Side-chain swaps in a minibinder against an ABM domain-containing protein

The target was an ABM domain-containing protein from Pseudomonadota.

Target sequence: MFLLLAELNAAPSATREVENILKGLVEVARSESGNLAYAVHRQQESATAFVLYELYRDRAACNEHLASTPVQQALKRFEHLLAAPPRIVFCDTVAAAGVG

Starting binder sequence: GKSLNFLITVNFKDSKGYSFFALFILEVSDENKLEGFEPLMLFAWENGKHINEKLSSEEKREIAERYVLKNKDEFIRELRELQ

Backbone model:
Amino acid sequence: MFLLLAELNAAPSATREVENILKGLVEVARSESGNLAYAVHRQQESATAFVLYELYRDRAACNEHLASTPVQQALKRFEHLLAAPPRIVFCDTVAAAGVG
Amino acid sequence: GKSLNFLITVNFKDSKGYSFFALFILEVSDENKLEGFEPLMLFAWENGKHINEKLSSEEKREIAERYVLKNKDEFIRELRELQ
Repeated sequence: MFLLLAELNAAPSATREVENILKGLVEVARSESGNLAYAVHRQQESATAFVLYELYRDRAACNEHLASTPVQQALKRFEHLLAAPPRIVFCDTVAAAGVG
Repeated sequence: GKSLNFLITVNFKDSKGYSFFALFILEVSDENKLEGFEPLMLFAWENGKHINEKLSSEEKREIAERYVLKNKDEFIRELRELQ
């Protein structure tokens, strides 16, 4: 499996808009057979920070998601809504339980 | 040969002190040649604030492309180590 783990820090005035966009991306992922999990979290210690857990069957499925029109539109909007660049980590799964 | 697609994030600074983040897909051939480059997100900032009003989307894409092309051999070398 292939993990995309991301931290997004919204500008204070844009936090609700970022959250709404991310909720929309959860719905996009529901229709993608290559997505195994898509979870959006608020960090406990920051009112403006979100953590995304995106698990895919493989790198190709992740690439297809990121290249899709609704996701590209969201990424372009984030360029003006985030206070800082996202932190993004790509991982190959070594072992897993309770997924799939 | 079949090409592979890699997701890459980079952070870099230009000579004017502007900071850049780019998320992009690199397409690399079996012969380790850069076949394609697709930017997915481009972020520019100065002193902790984005500067999207100072740079057009086209200007950001050109800056990111020049950085990727200038450093392509290093990117490809690092990606080979992941194979």

All structures and binding effects described here were computed, and none was measured.

The first candidate combined L to V at position 7, F to L at 21 and M to L at 41. On the binder's strands, L7 had rested against the target's F2, C62, N63, L66 and F90, F21 against its P85 and P86, and M41 against its L75, F78 and P86. The predicted outcome was a loss of binding. No reliable pose emerged, so the loss could not be traced to any one swap.

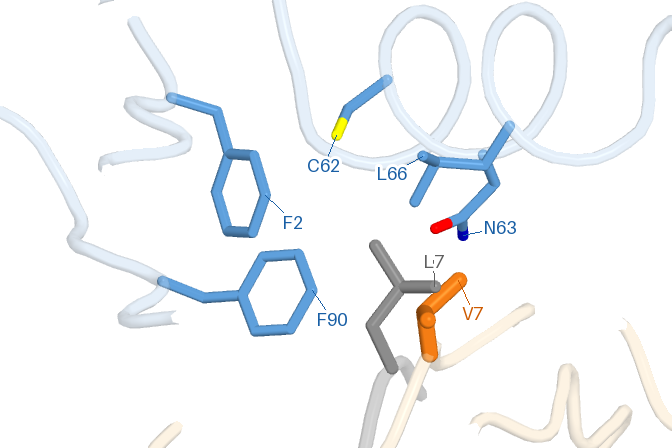
L to V at binder position 7, with the old side chain gray, the new one orange, and target F2, C62, N63, L66 and F90 blue. Dashes in these pictures mark polar contacts in a single prediction; the description keeps to bonds found in a majority of the models.

Next came L to I at position 40, M to P at 41 and H to R at 50. L40 had lain against target L66, next to M41 on the third strand, while the loop residue H50 grazed target E79, H80 and L82. The set was predicted to be unfavorable for binding. The complex was again too uncertain to interpret, and the starting sequence remained the working design.

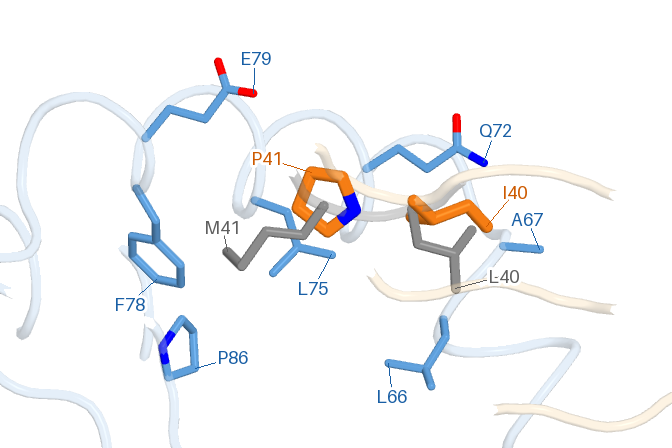
M to P at binder position 41 and L to I at 40, with target L66, A67, Q72, L75, F78, E79 and P86.

M to A at position 41 alone shortened the side chain that had reached target L75, F78 and P86. With it in place, the binder was predicted to roughly match the working design, which stayed unchanged. Alanine kept only L75, and binder L42 lost its backbone hydrogen bond to target E79. However, binder F43 shifted from target A84 and P85 onto F78 and P86, and binder F21 gained target I88, so the aromatic rings probably compensated.

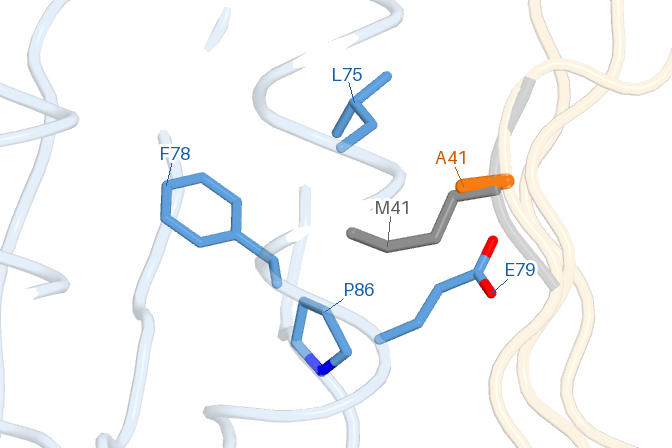
M to A at binder position 41, with target L75, F78, E79 and P86.

M to P at position 41 replaced the same methionine, again on its own. The modelling suggested a far less potent binder, with no dependable pose. Since alanine had been tolerated, the likelier cause was the backbone: proline lacks an amide hydrogen and restricts the chain's angles, which may have distorted the third strand.

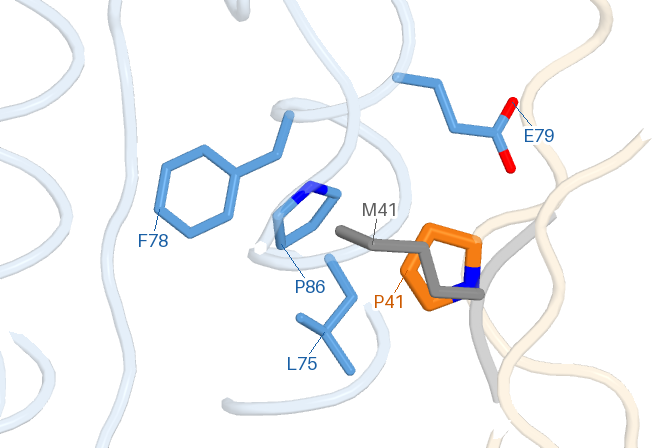
M to P at binder position 41, with target L75, F78, E79 and P86.

L to P at position 7 changed the first-strand leucine that had touched target F2, C62, N63, L66 and F90. Here the swap raised predicted binding, and the candidate became the working design. Proline kept F2 and F90, gave up the others and met target R59, while binder F43 gained target P86. The compact ring may have fitted better or steadied a useful local backbone shape, though the contacts alone did not explain the gain.

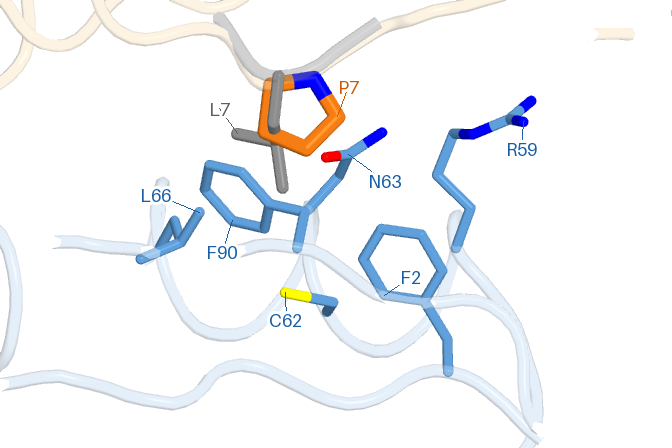
L to P at binder position 7, with target F2, R59, C62, N63, L66 and F90.

Further along that strand, T to I at position 9 replaced a threonine lying against target I88. As far as predicted binding went, this was detrimental. Isoleucine reached both I88 and F90, and binder L40 gained target Q72, but binder P7 lost target F2 and picked up N63. The extra bulk may have nudged the strand out of its better seat.

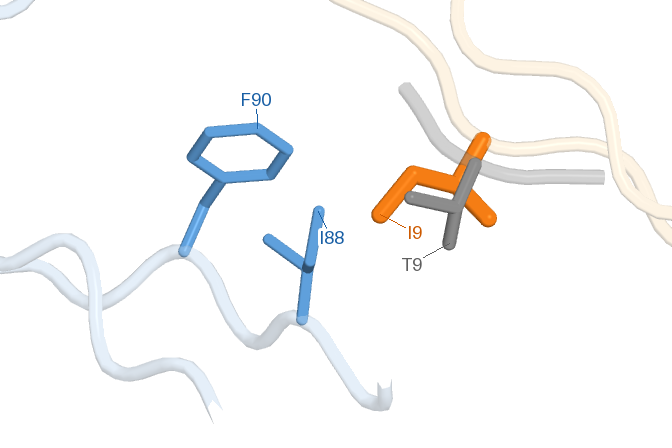
T to I at binder position 9, with target I88 and F90.

L to N at position 82 altered a residue at the end of the binder's helix that had no consistent contact with the target. The computed outcome was essentially no change, and the swap was not kept. Asparagine only brushed target D92. Elsewhere, binder M41 met target E79 and binder H50 met target H80, without evident benefit.

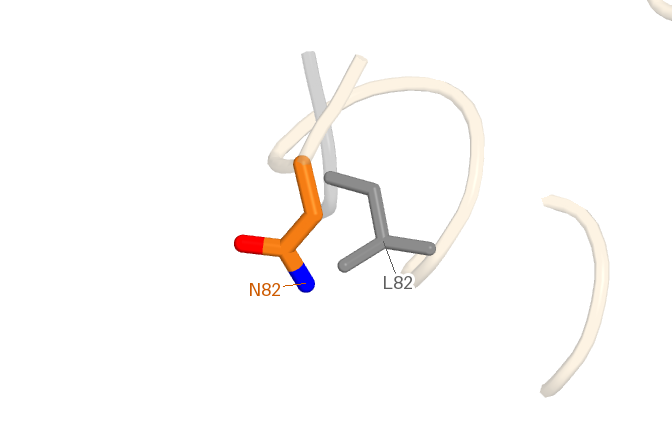
L to N at binder position 82, with no target residue near enough to be drawn.

Another candidate joined L to N at position 23, E to I at 38 and N to L at 52. On the strands, L23 had covered target F90 and E38 had skimmed target Q72, while the loop residue N52 had hydrogen-bonded to the backbone of target E79. The combination was predicted to be strongly unfavorable, and it gave no trustworthy pose. Putting a polar amide against an aromatic ring and removing a hydrogen-bonding side chain were both plausible causes, but no swap was tested separately.

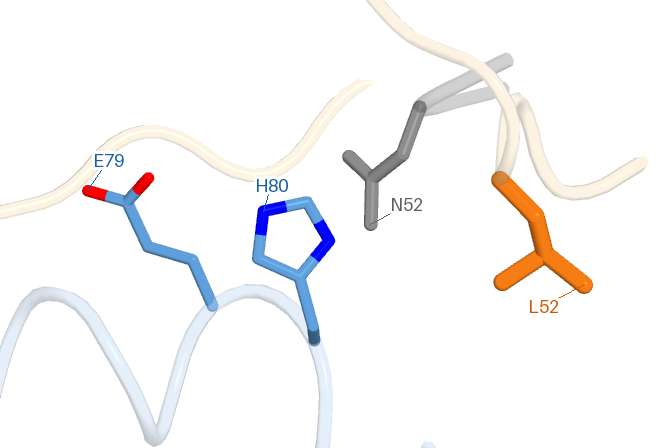
N to L at binder position 52, laid onto the earlier design's pose, with target E79 and H80.

On the third strand, E to R at position 38 came with L to V at 42 and W to F at 45. E38 had been at the fringe of target Q72, L42 had made a backbone hydrogen bond to target E79, and W45 had lain on target P85. With these in place, the binder was predicted to outbind the working design, and all three were carried forward.

R38 lightly touched target A67, V42 preserved the hydrogen bond, and F45 stayed on P85, so the smaller ring seemed sufficient there. Binder F21 gained target I88 and binder R61 formed a salt bridge with target E79, although binder M41 lost target F78. The improvement could be credited only to the set.

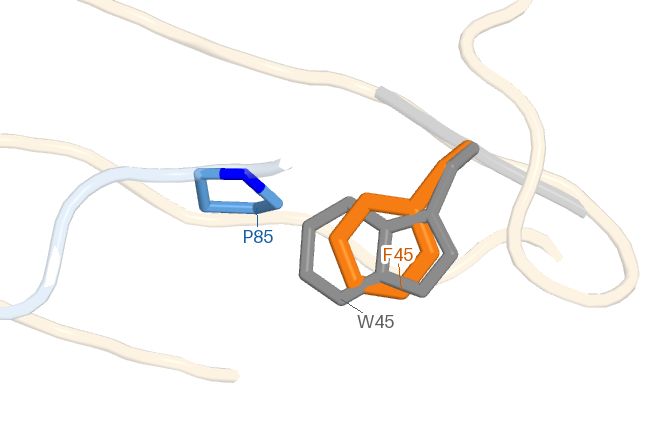
W to F at binder position 45, with target P85.

H to N at position 50 changed a loop histidine that now only grazed target L82. The model pointed to a more potent binder, which became the working design. Asparagine hydrogen-bonded to the backbone of target E79 and L82, and its short amide probably suited the carbonyls where the target's helix ran into a loop. Binder M41 regained target F78 and binder N52 moved from target H80 to E79. These gains apparently outweighed the loss of binder V42's hydrogen bond and binder F43's contact with target P86.

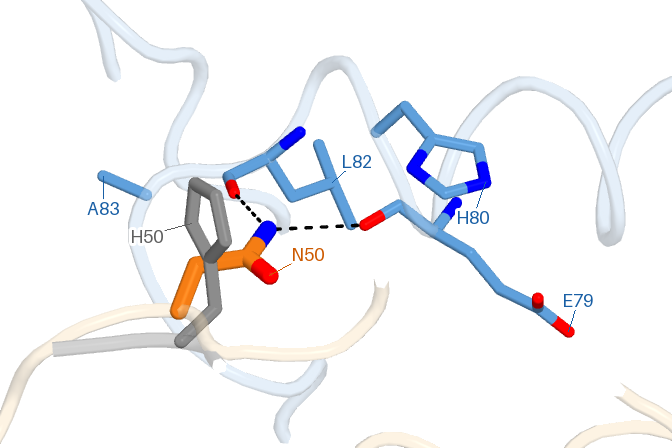
H to N at binder position 50, with target E79, H80, L82 and A83.

L to F at position 4 enlarged a first-strand residue that had made glancing contact with target R59. Here the swap lowered predicted binding. The ring engaged R59 no more closely, and binder V42 recovered its backbone bond to target E79, so the contacts offered no clear reason for the decline.

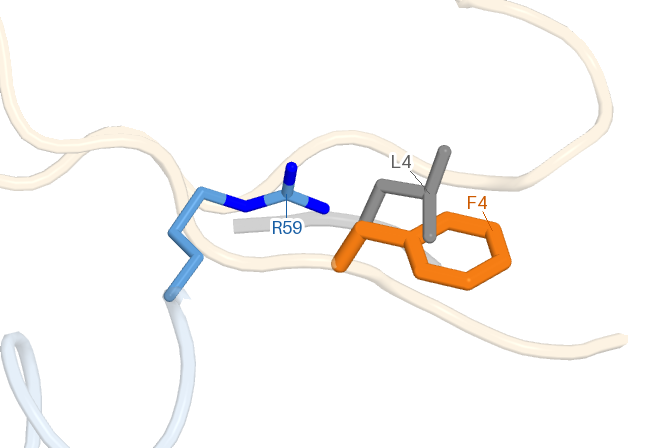
L to F at binder position 4, with target R59.

The next candidate carried L to A at position 40, M to F at 41 and F to M at 43. L40 had touched target L66 and Q72, M41 target L75, F78, E79 and P86, and F43 target E79, L82, A84 and P85. For predicted binding, the combination was detrimental.

F41 kept the methionine's partners, but A40 lost L66 and scarcely reached Q72, and M43 lost A84 and P85. Binder P39 met target Q72, binder F45 met target A84, and binder S57 hydrogen-bonded to target E79. These additions seemingly could not replace the packing lost at 40 and 43, though no swap was isolated.

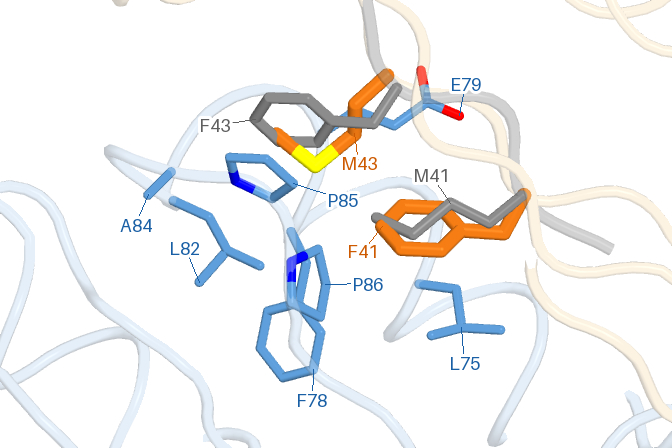
F to M at binder position 43 and M to F at 41, with target L75, F78, E79, L82, A84, P85 and P86.

F to L at position 21, now alone, replaced the second-strand ring spanning target P85, P86 and I88. The predicted outcome was a large loss. Leucine held only P86, and the neighbors rearranged: binder M41 lost target F78 and P86, while binder F43 moved onto them and left target A84. Aromatic faces stack well on proline, and leucine probably could not cover this broad patch. The same swap may have contributed to the first candidate's decline.

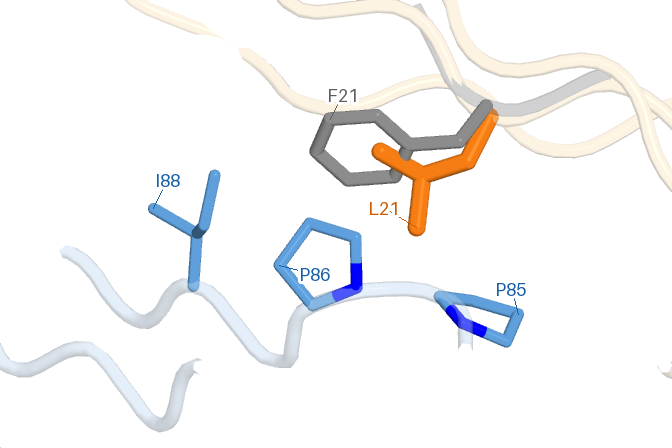
F to L at binder position 21, with target P85, P86 and I88.

E to D at position 53 shortened a loop residue at the edge of target H80. It was predicted to be neutral for binding and was not adopted. Aspartate kept the charge and the same faint contact, consistent with a peripheral position.

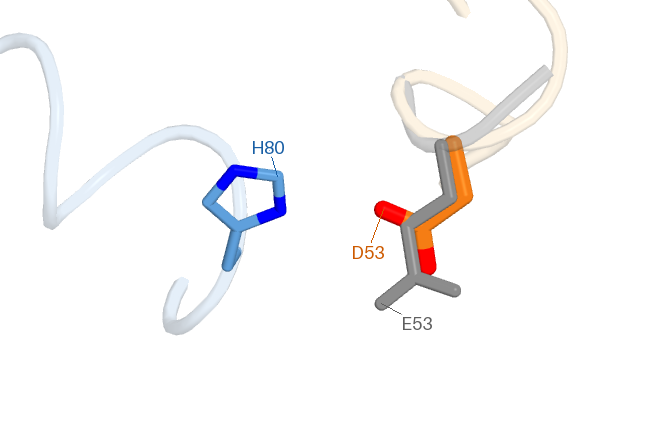
E to D at binder position 53, with target H80.

V to A at position 42 trimmed a third-strand residue that by then only brushed target E79. With alanine in place, the binder was expected to underperform the working design. The backbone bond to E79 returned, and binder F43 and F45 gained contacts, but binder F21 lost target I88, binder L40 lost target Q72, and binder M41 lost target E79. A larger hydrophobic side chain, whether valine or the original leucine, may have helped hold the strand in position.

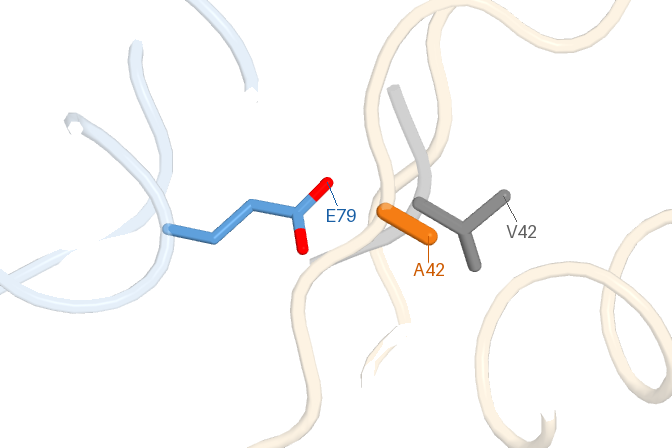
V to A at binder position 42, with target E79.

R to H at position 61 changed a helix residue that no longer had a persistent target contact. The computation suggested a less potent binder. Histidine made no lasting contact either, leaving the result unexplained, although arginine's earlier salt bridge with target E79 hinted that its reach and charge were useful.

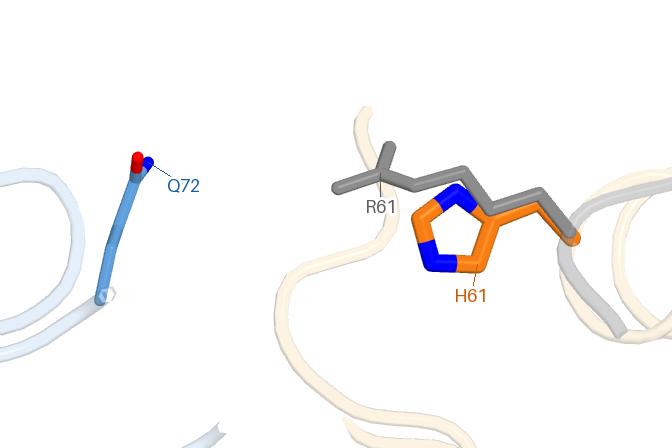
R to H at binder position 61, with target Q72.

The best design overall therefore carried L to P at position 7, E to R at 38, L to V at 42, W to F at 45 and H to N at 50. It was predicted to bind far better than the starting design, with a confidently modelled interface.

Final binder sequence: GKSLNFPITVNFKDSKGYSFFALFILEVSDENKLEGFRPLMVFAFENGKNINEKLSSEEKREIAERYVLKNKDEFIRELRELQ

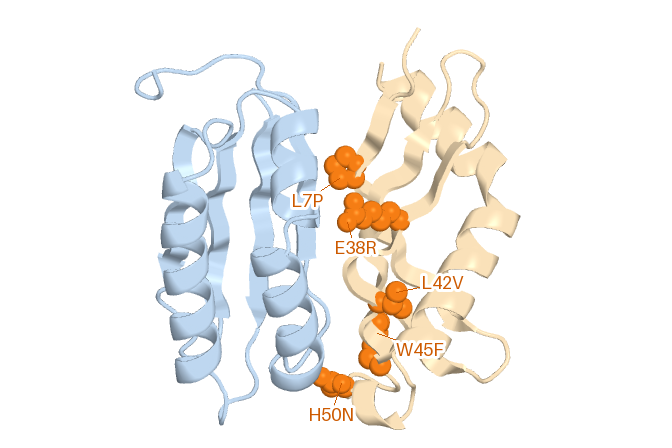
The whole final complex, with the target pale blue, the binder pale orange, and side chains that differ from the start as orange spheres.

Against this target, the predictions favor a largely hydrophobic sheet face with aromatic rings over the target's P85 and P86 loop. Binder F21 has the clearest support, with F43 and F45 alongside it. They favor proline at binder position 7 against target F2, R59 and F90, and threonine over isoleucine at 9 beside target I88. Binder L23 on target F90 and L40 on target L66 complete the hydrophobic face, though neither was tested alone. Binder position 41 accepts methionine or alanine, while 42 prefers valine to alanine.

Around target E79, the predictions favor polar partners: asparagine at binder position 50 for the target's backbone, supported in the model by binder N52 and a salt bridge from binder K60. They argue against proline at binder position 41, leucine at 21, phenylalanine at 4 and histidine at 61, and against assuming that an added contact means a better binder.